Side-chain swaps in a nanobody against the molybdopterin synthase sulfur carrier subunit

The surface covered by the nanobody consisted of several strands and adjoining loops of the molybdopterin synthase sulfur carrier subunit from Agaricomycetes, where hydrophobic side chains lay beside acidic ones. All structures and binding outcomes described here came from prediction, and none was measured.

Target sequence: MAALRTPSITVLYFAAASTATGLTTEEVELPRAQGGEGASLPLTQLAALLTSRHPNTSLGSVLEESQWAVDAEMVEDPTQVTLRGGEEVAVICPVSGG

Starting nanobody: QVKLEESGGGLVQAGGSLRLSCAASERPSSDFAMAWFRQAPGAEREFVAVIRWSGDRTYYADSVKGRFTISRDNAKVTVYLQMNNLKREDTAVYFCAVSLDIILLRRREFYDYWGQGTQVTVSS

Folding the sequences together gives this model.
């Protein structure tokens, strides 16, 4: 079995999200797709994944109030977005935009 | 205030290349982005390419991917746009812009400082 490369994304944290995680950025490996090459993650599942990486923090609550930007573009409908690796995903908190 | 000076525009035949430069008068912030937008006659100003200063992350409009390359010189606080395989539809005034908000970089309303523009004309 050849070693598989696990795609990852770069998550940017601002404002309350940065406070909750203690981070400004985080590399997050995407879960491996079952039975297939490569990995992907529906954007709708990202909040749960990030929250599981930061237990005992307020991140979950912060993400419930936040929107996403993917590759510098605001996501209007997260159900239409699947992350495949290499994306930059920013947490847009309600008070963090200029 | 940050001032932006574009150069490198001109007349070029289709299929040719140009390199645009934009120098900022000073570093705008600890982190920022520099971008190129363009405006064809009768059209709205549209996004072309952006580079985020920290980490060198870049994004391109679909219409220019594979043909244009944005890059920077950190010491000179200067951004470049290498334009290859130019087409008639690339004819426009090209504007350099700076955003102090490093998140939403593809829309013109999120940019804080603008240059006066440099004309690029692609003849057939």
């Amino acid at each position: 079995m050849a070693a598989l490369r696990t795609p990852s994304i770069t998550v940017l944290y601002f404002a309350a999200a940065s406070t909750a995680t203690g981070l400004t950025t985080e590399e997050v490996e995407l879960p491996r797709a079952q039975g297939g090459e490569g990995a992907s993650l529906p954007l709708t599942q990202l909040a749960a994944l990030l929250t599981s990486r930061h237990p005992n923090t307020s991140l979950g609550s912060v993400l419930e109030e936040s929107q996403w930007a993917v590759d510098a573009e605001m996501v209007e409908d997260p159900t239409q977005v699947t992350l495949r690796g290499g994306e930059e995903v920013a947490v847009i908190c309600p008070v963090s935009g200029g | 205030q940050v001032k932006l000076e574009e150069s490198g525009g001109g007349l070029v035949q289709a299929g040719g290349s140009l390199r645009l430069s934009c120098a900022a008068s000073e570093r705008p912030s600890s982190d920022f982005a520099m971008a190129w937008f363009r405006q064809a006659p009768g059209a709205e100003r549209e996004f072309v390419a952006v580079i985020r200063w920290s980490g060198d992350r870049t994004y391109y409009a679909d219409s220019v991917k594979g043909r244009f390359t944005i890059s920077r010189d950190n010491a000179k606080v200067t951004v470049y746009l290498q334009m290859n395989n130019l087409k008639r539809e690339d004819t426009a005034v090209y504007f350099c812009a700076v955003s102090l908000d490093i998140i939403l970089l593809r829309r013109r309303e999120f940019y804080d400082y603008w240059g006066q523009g440099t004309q690029v004309t692609v003849s057939s």

Residues were numbered sequentially along each chain, not by an antibody scheme. In the starting model, Arg52, Arg57 and Tyr59 of the binder's CDR2 converged on target Glu88. In CDR3, Ile103 rested on target Phe14 and Ile92, while Leu104, Leu105 and Arg106 followed the target loop from Asp71 to Met74. Each design was made by swapping binder residues in the incumbent, the best design up to that point.

(1) Leu104→Tyr was predicted to be harmful. The leucine had lain against target Glu73 and Met74, and with tyrosine the nanobody could not be placed reliably. A rigid phenol ring may have been too bulky for this spot. The starting design remained the incumbent.

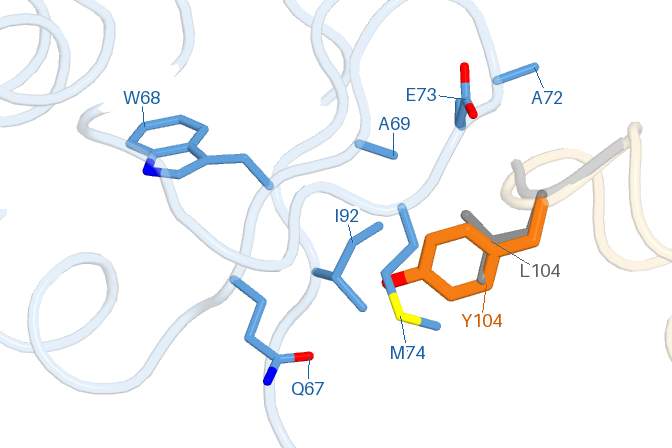
Leu104→Tyr, with the old side chain in gray, the new one in orange, and target residues, including Glu73, Met74 and Ile92, in blue. The close-ups each come from a single predicted structure, whose polar contacts are dashed; the description keeps to bonds found in a majority of the models.

(2) With Arg52→Tyr, predicted binding was greatly reduced. The arginine had formed a salt bridge with target Glu88, and the variant gave no dependable complex. Tyrosine can donate a hydrogen bond but carries no positive charge, so the loss of the ion pair was a likely cause.

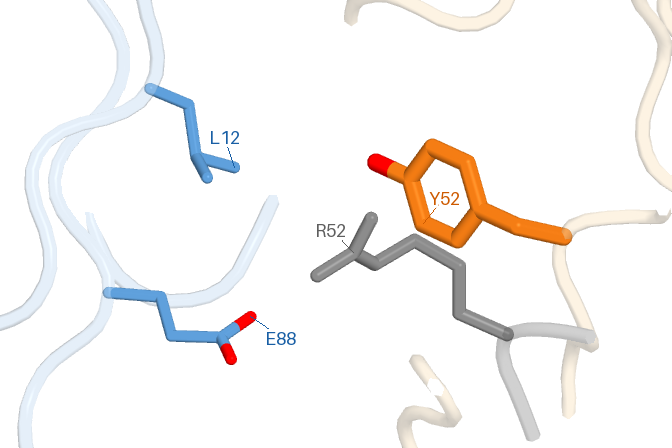
Arg52→Tyr beside target Leu12 and Glu88.

(3) The calculation disfavored Ile102→Leu. The isoleucine had only grazed target Phe14, yet its isomer left the binding mode uncertain. So slight a contact did not explain the result, although the altered branching might have affected the shape of CDR3.

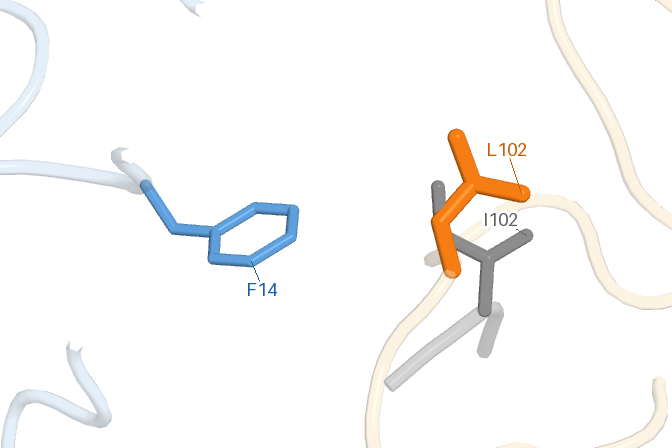
Ile102→Leu near target Phe14.

(4) Tyr59→Trp was predicted to be beneficial and was carried forward. Tyrosine had packed against target Asp71 and Ala72 and hydrogen-bonded to Glu88. Tryptophan lay against all three and donated its hydrogen bond to Asp71 instead. Nearby, binder Arg57 gained a salt bridge to Asp71 while losing its packing on Glu88, and binder Ile103 lost contact with target Ile92. The added polar contacts with Asp71 may have outweighed those losses.

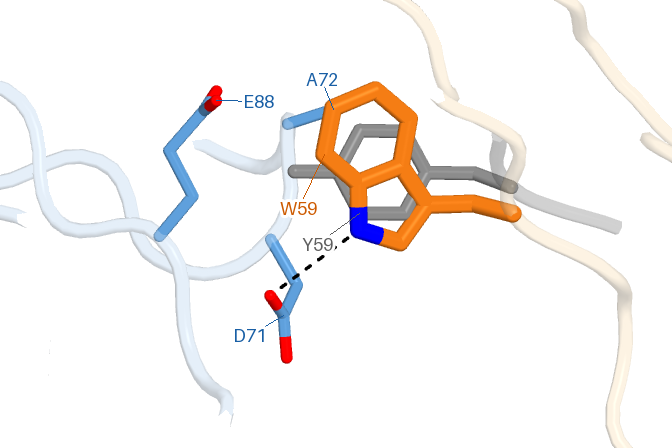
Tyr59→Trp with target Asp71, Ala72 and Glu88.

(5) Leu105→Val, made in the new incumbent, was strongly disfavored by the calculation. The main-chain hydrogen bond to target Ala72 survived, but the shorter valine no longer packed against that residue. Lost reach, or the constraint of branching next to the backbone, may have been responsible, though the visible change was small for so large an effect.

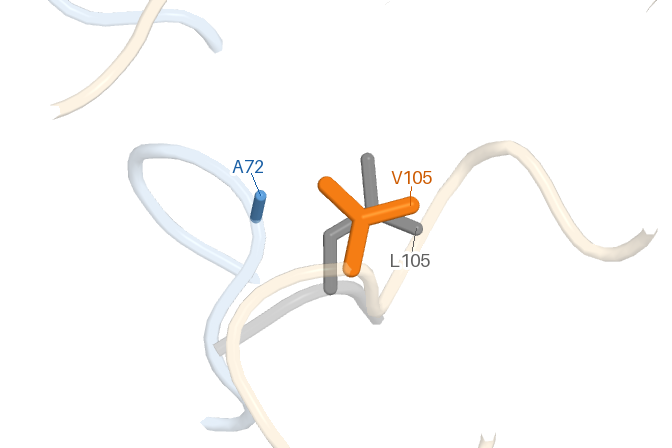
Leu105→Val next to target Ala72.

(6) Gly55→Arg + Ile103→Pro improved predicted binding, and both swaps entered the incumbent. Where glycine had made no lasting contact, Arg55 hydrogen-bonded to target Thr10, lay against Thr10 and Leu12, and formed salt bridges with Glu27 and Glu88. Pro103 kept the isoleucine's contact with target Phe14 and added Ala90 and Ile92. Binder Arg52 also gained packing on target Leu12 and Glu88, as did binder Leu104 on Ile92. A cation plausibly suited the acidic residues, and a compact ring the hydrophobic patch, but the gain could not be assigned to either swap alone.

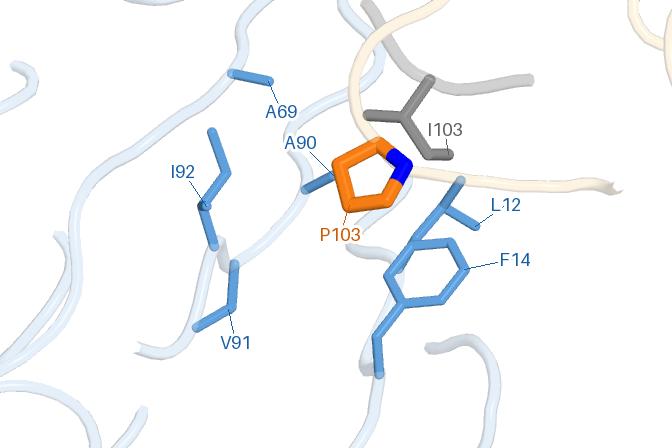
Ile103→Pro among target residues including Phe14, Ala90 and Ile92.

(7) Trp59→His was favored by the calculation, and this design became the incumbent. Histidine retained the packing on target Asp71, Ala72 and Glu88, with its hydrogen bond going to Glu88 in place of Asp71. Binder Arg57 lost its salt bridge to Asp71, while binder Arg55 now reached target Phe14 and hydrogen-bonded to the backbone of Tyr13 and Thr24. Tyrosine had also bonded to Glu88, so that bond alone could not account for the gain. The smaller ring may have let CDR2 settle more favorably.

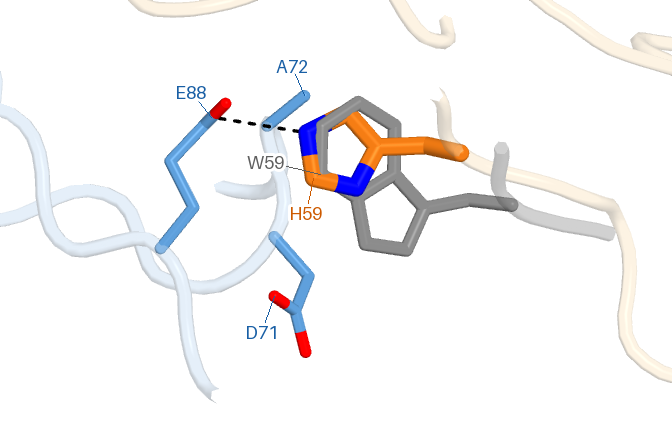
Trp59→His with target Asp71, Ala72 and Glu88.

(8) Arg52→Val was predicted to be highly deleterious. The arginine had packed against target Leu12 and Glu88 and paired with the latter's charge, whereas the valine variant had no trustworthy placement. Together with the tyrosine result, this suggested that the position needed a long, positively charged side chain.

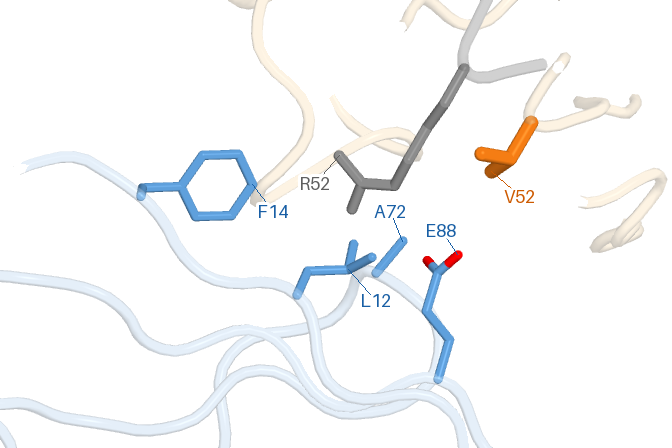
Arg52→Val with target Leu12, Phe14, Ala72 and Glu88.

(9) Arg106→Thr sharply reduced predicted binding. Arg106 had donated a hydrogen bond to the backbone of target Asp71 and stretched across Ala72 and Glu73. No well-defined complex emerged with threonine, which was probably too short to do both jobs.

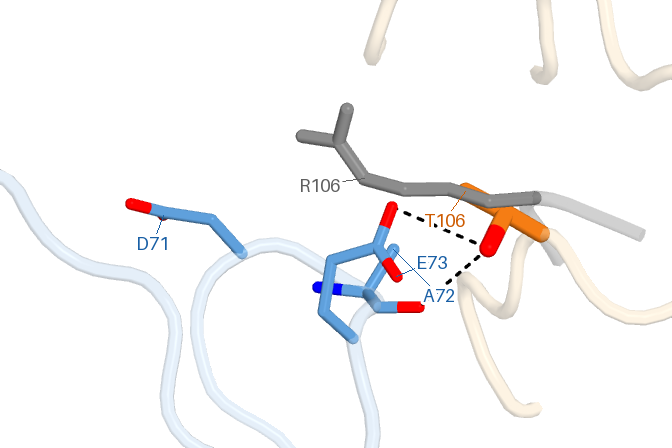
Arg106→Thr beside target Asp71, Ala72 and Glu73.

(10) Arg55→Ile + Arg106→Lys was predicted to be harmful. Ile55 touched only target Leu12, giving up the arginine's packing on Phe14 and Thr24 and its hydrogen bonds to the target backbone. Lys106 reproduced the arginine's contacts with target Asp71, Ala72 and Glu73. Elsewhere, binder Arg57 gained a hydrogen bond to the backbone of target Gly86 but lost its Thr10 packing and Glu88 salt bridge, and binder Pro103 lost contact with target Ala90. The visible losses lay mostly in CDR2, but neither swap was tested alone.

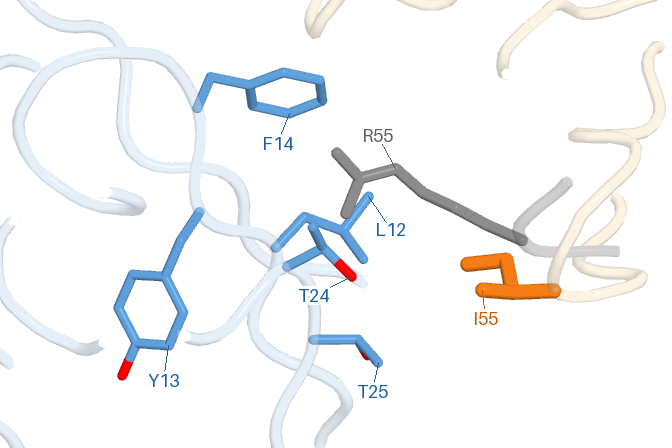
Arg55→Ile with target Leu12, Tyr13, Phe14, Thr24 and Thr25.

(11) For Leu104→Pro, the predicted effect was severely deleterious. The leucine had covered target Glu73, Met74 and Ile92, and the variant could not be positioned with any certainty. Proline would offer less nonpolar reach, and it might also have distorted the backbone next to the hydrogen bond between binder Leu105 and target Ala72.

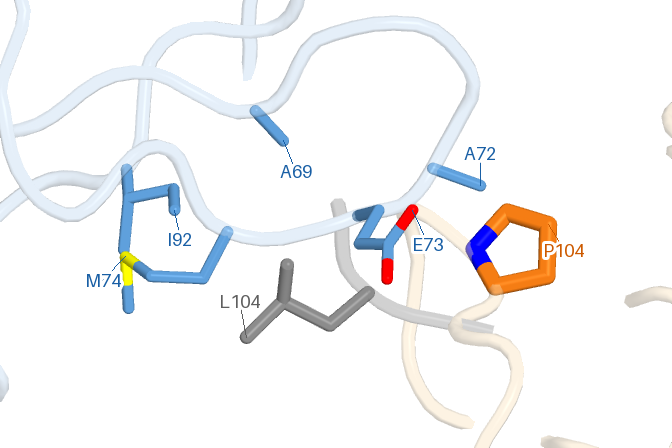
Leu104→Pro, overlaid on the incumbent's pose, with target residues including Glu73, Met74 and Ile92.

(12) Arg106→Tyr was heavily disfavored by the calculation. The arginine had run along target Asp71, Ala72 and Glu73, but the tyrosine model was too uncertain for contacts to be read. Size alone seemed insufficient, perhaps because a stiff ring could not bend to deliver a hydrogen bond to the Asp71 backbone.

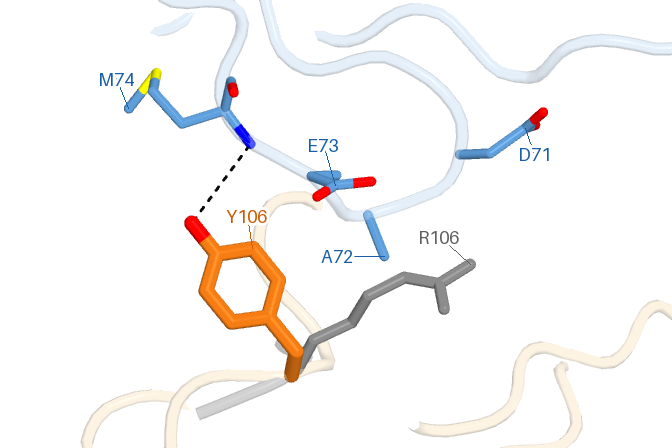
Arg106→Tyr along the target loop from Asp71 to Met74.

(13) Pro103→Tyr was predicted to be very harmful. Proline had fitted against target Phe14, Ala90 and Ile92, and its replacement left no credible binding mode. This patch had accommodated isoleucine as well as proline, so the much larger tyrosine may simply have lacked room.

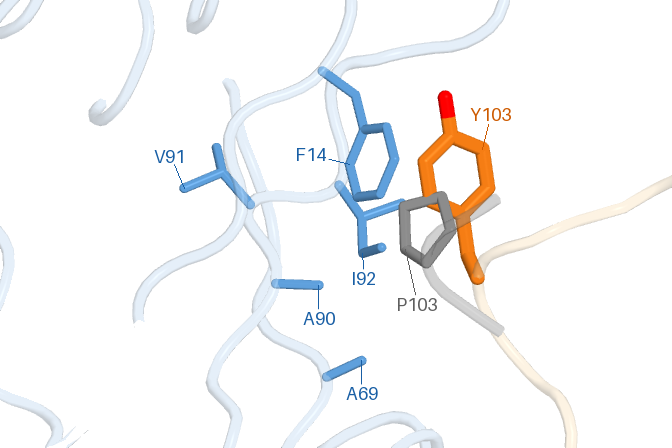
Pro103→Tyr with target Phe14, Ala69, Ala90, Val91 and Ile92.

(14) After Arg106→Pro, predicted binding was greatly reduced. No reliable arrangement of the two proteins was found. Proline has no donor to replace the arginine's hydrogen bond to target Asp71 and little length to lay over Ala72 and Glu73, which fitted the apparent need for a long, flexible donor here.

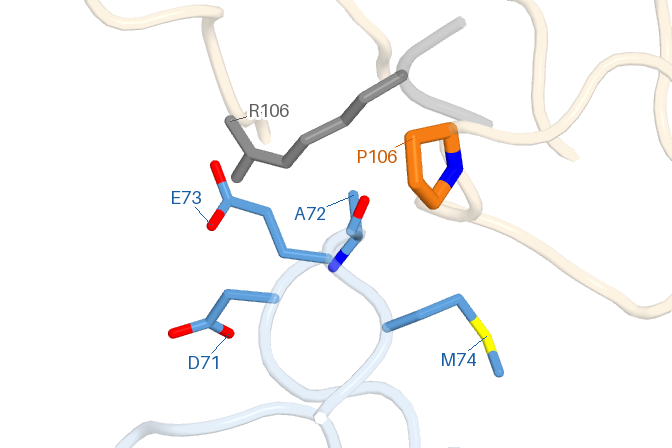
Arg106→Pro beside target Asp71, Ala72, Glu73 and Met74.

(15) Arg57→Gly was predicted to be neutral, and the incumbent was retained. The arginine had packed against and hydrogen-bonded to target Thr10 and formed a salt bridge with Glu88, whereas glycine merely brushed Glu88. Those contacts apparently added little net benefit, possibly because binder Arg52 and His59 already engaged the same carboxylate.

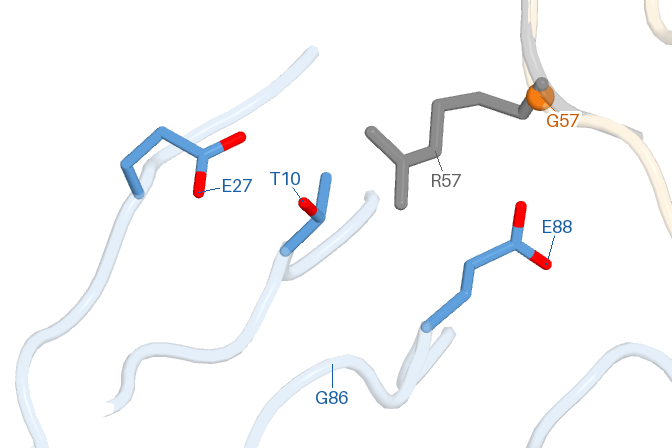
Arg57→Gly with target Thr10, Glu27, Gly86 and Glu88.

(16) Arg55→Leu left predicted binding essentially unchanged and was not carried forward. Leucine kept the contact with target Leu12 and added Thr25, while the packing on Phe14 and Thr24 and the hydrogen bonds to the target backbone disappeared. Nonpolar packing thus seemed able to stand in for the arginine. The reduction in design 10 might therefore have reflected isoleucine's shape, the accompanying lysine, or both.

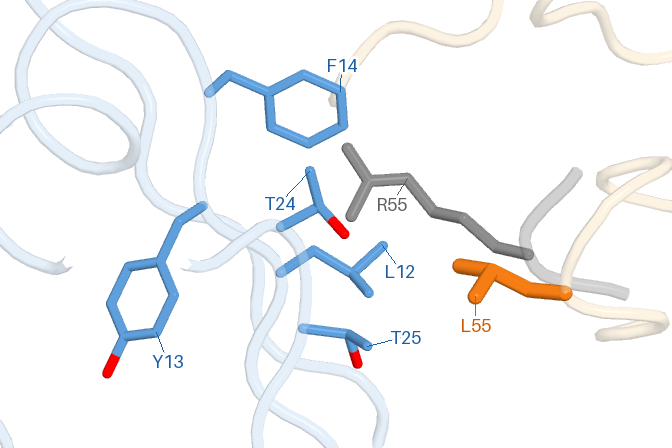
Arg55→Leu with target Leu12, Tyr13, Phe14, Thr24 and Thr25.

(17) Pro103→Asn was predicted to be strongly deleterious. Proline had sat on target Phe14, Ala90 and Ile92, and the asparagine variant yielded no convincing complex. Although small, asparagine would bring a polar amide to a nonpolar patch and loosen the loop, either of which could have been costly.

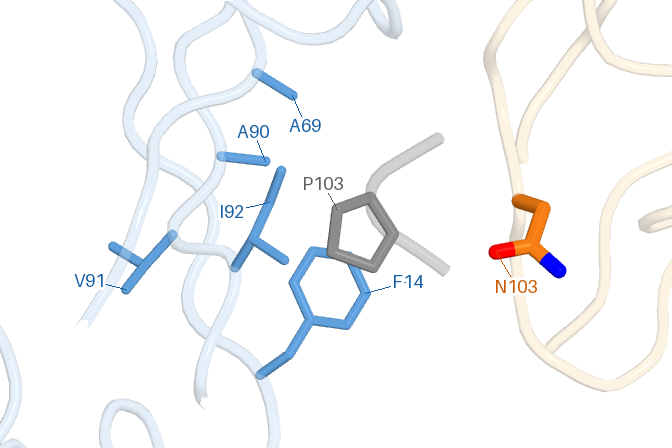
Pro103→Asn, overlaid on the incumbent's pose, with target residues including Phe14, Ala90 and Ile92.

The best design overall was design 7, which differed from the start by Gly55→Arg + Tyr59→His + Ile103→Pro. Its predicted binding was greatly improved over that of the starting nanobody, and its interface was modelled with confidence.

Final nanobody: QVKLEESGGGLVQAGGSLRLSCAASERPSSDFAMAWFRQAPGAEREFVAVIRWSRDRTHYADSVKGRFTISRDNAKVTVYLQMNNLKREDTAVYFCAVSLDIPLLRRREFYDYWGQGTQVTVSS

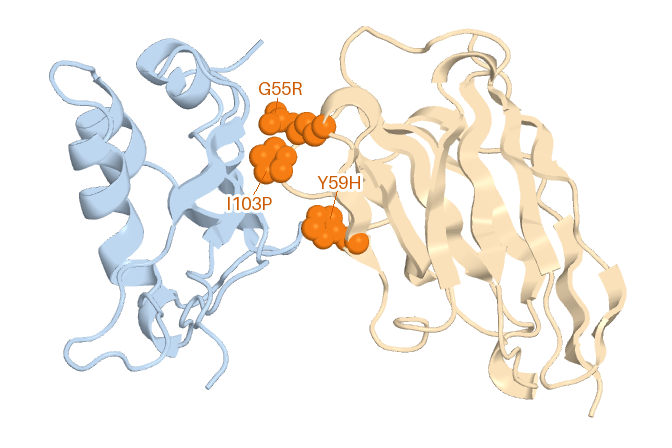
The final complex, with the target in pale blue, the binder in pale orange, and the side chains that differ from the start as orange spheres.

Taken together, the predictions favored a binder that engaged target Glu88, the hydrophobic patch of Phe14, Ala90 and Ile92, and the loop from Asp71 to Met74. In the binder's CDR2, they favored arginine at 52 to pair with Glu88 and a hydrogen-bonding ring at 59, where histidine did best. Position 55 accepted arginine or leucine against target Leu12, and the side chain at 57 was dispensable despite its contacts.

In CDR3, the predictions favored isoleucine at 102, a compact nonpolar residue such as proline at 103, leucines at 104 and 105, and a long, flexible donor at 106, where arginine was the best-supported choice. They argued against removing the charge at 52, placing bulky or polar groups at 103, using tyrosine or proline at 104, and putting short or rigid side chains at 106. Even conservative aliphatic swaps were disfavored at 102 and 105.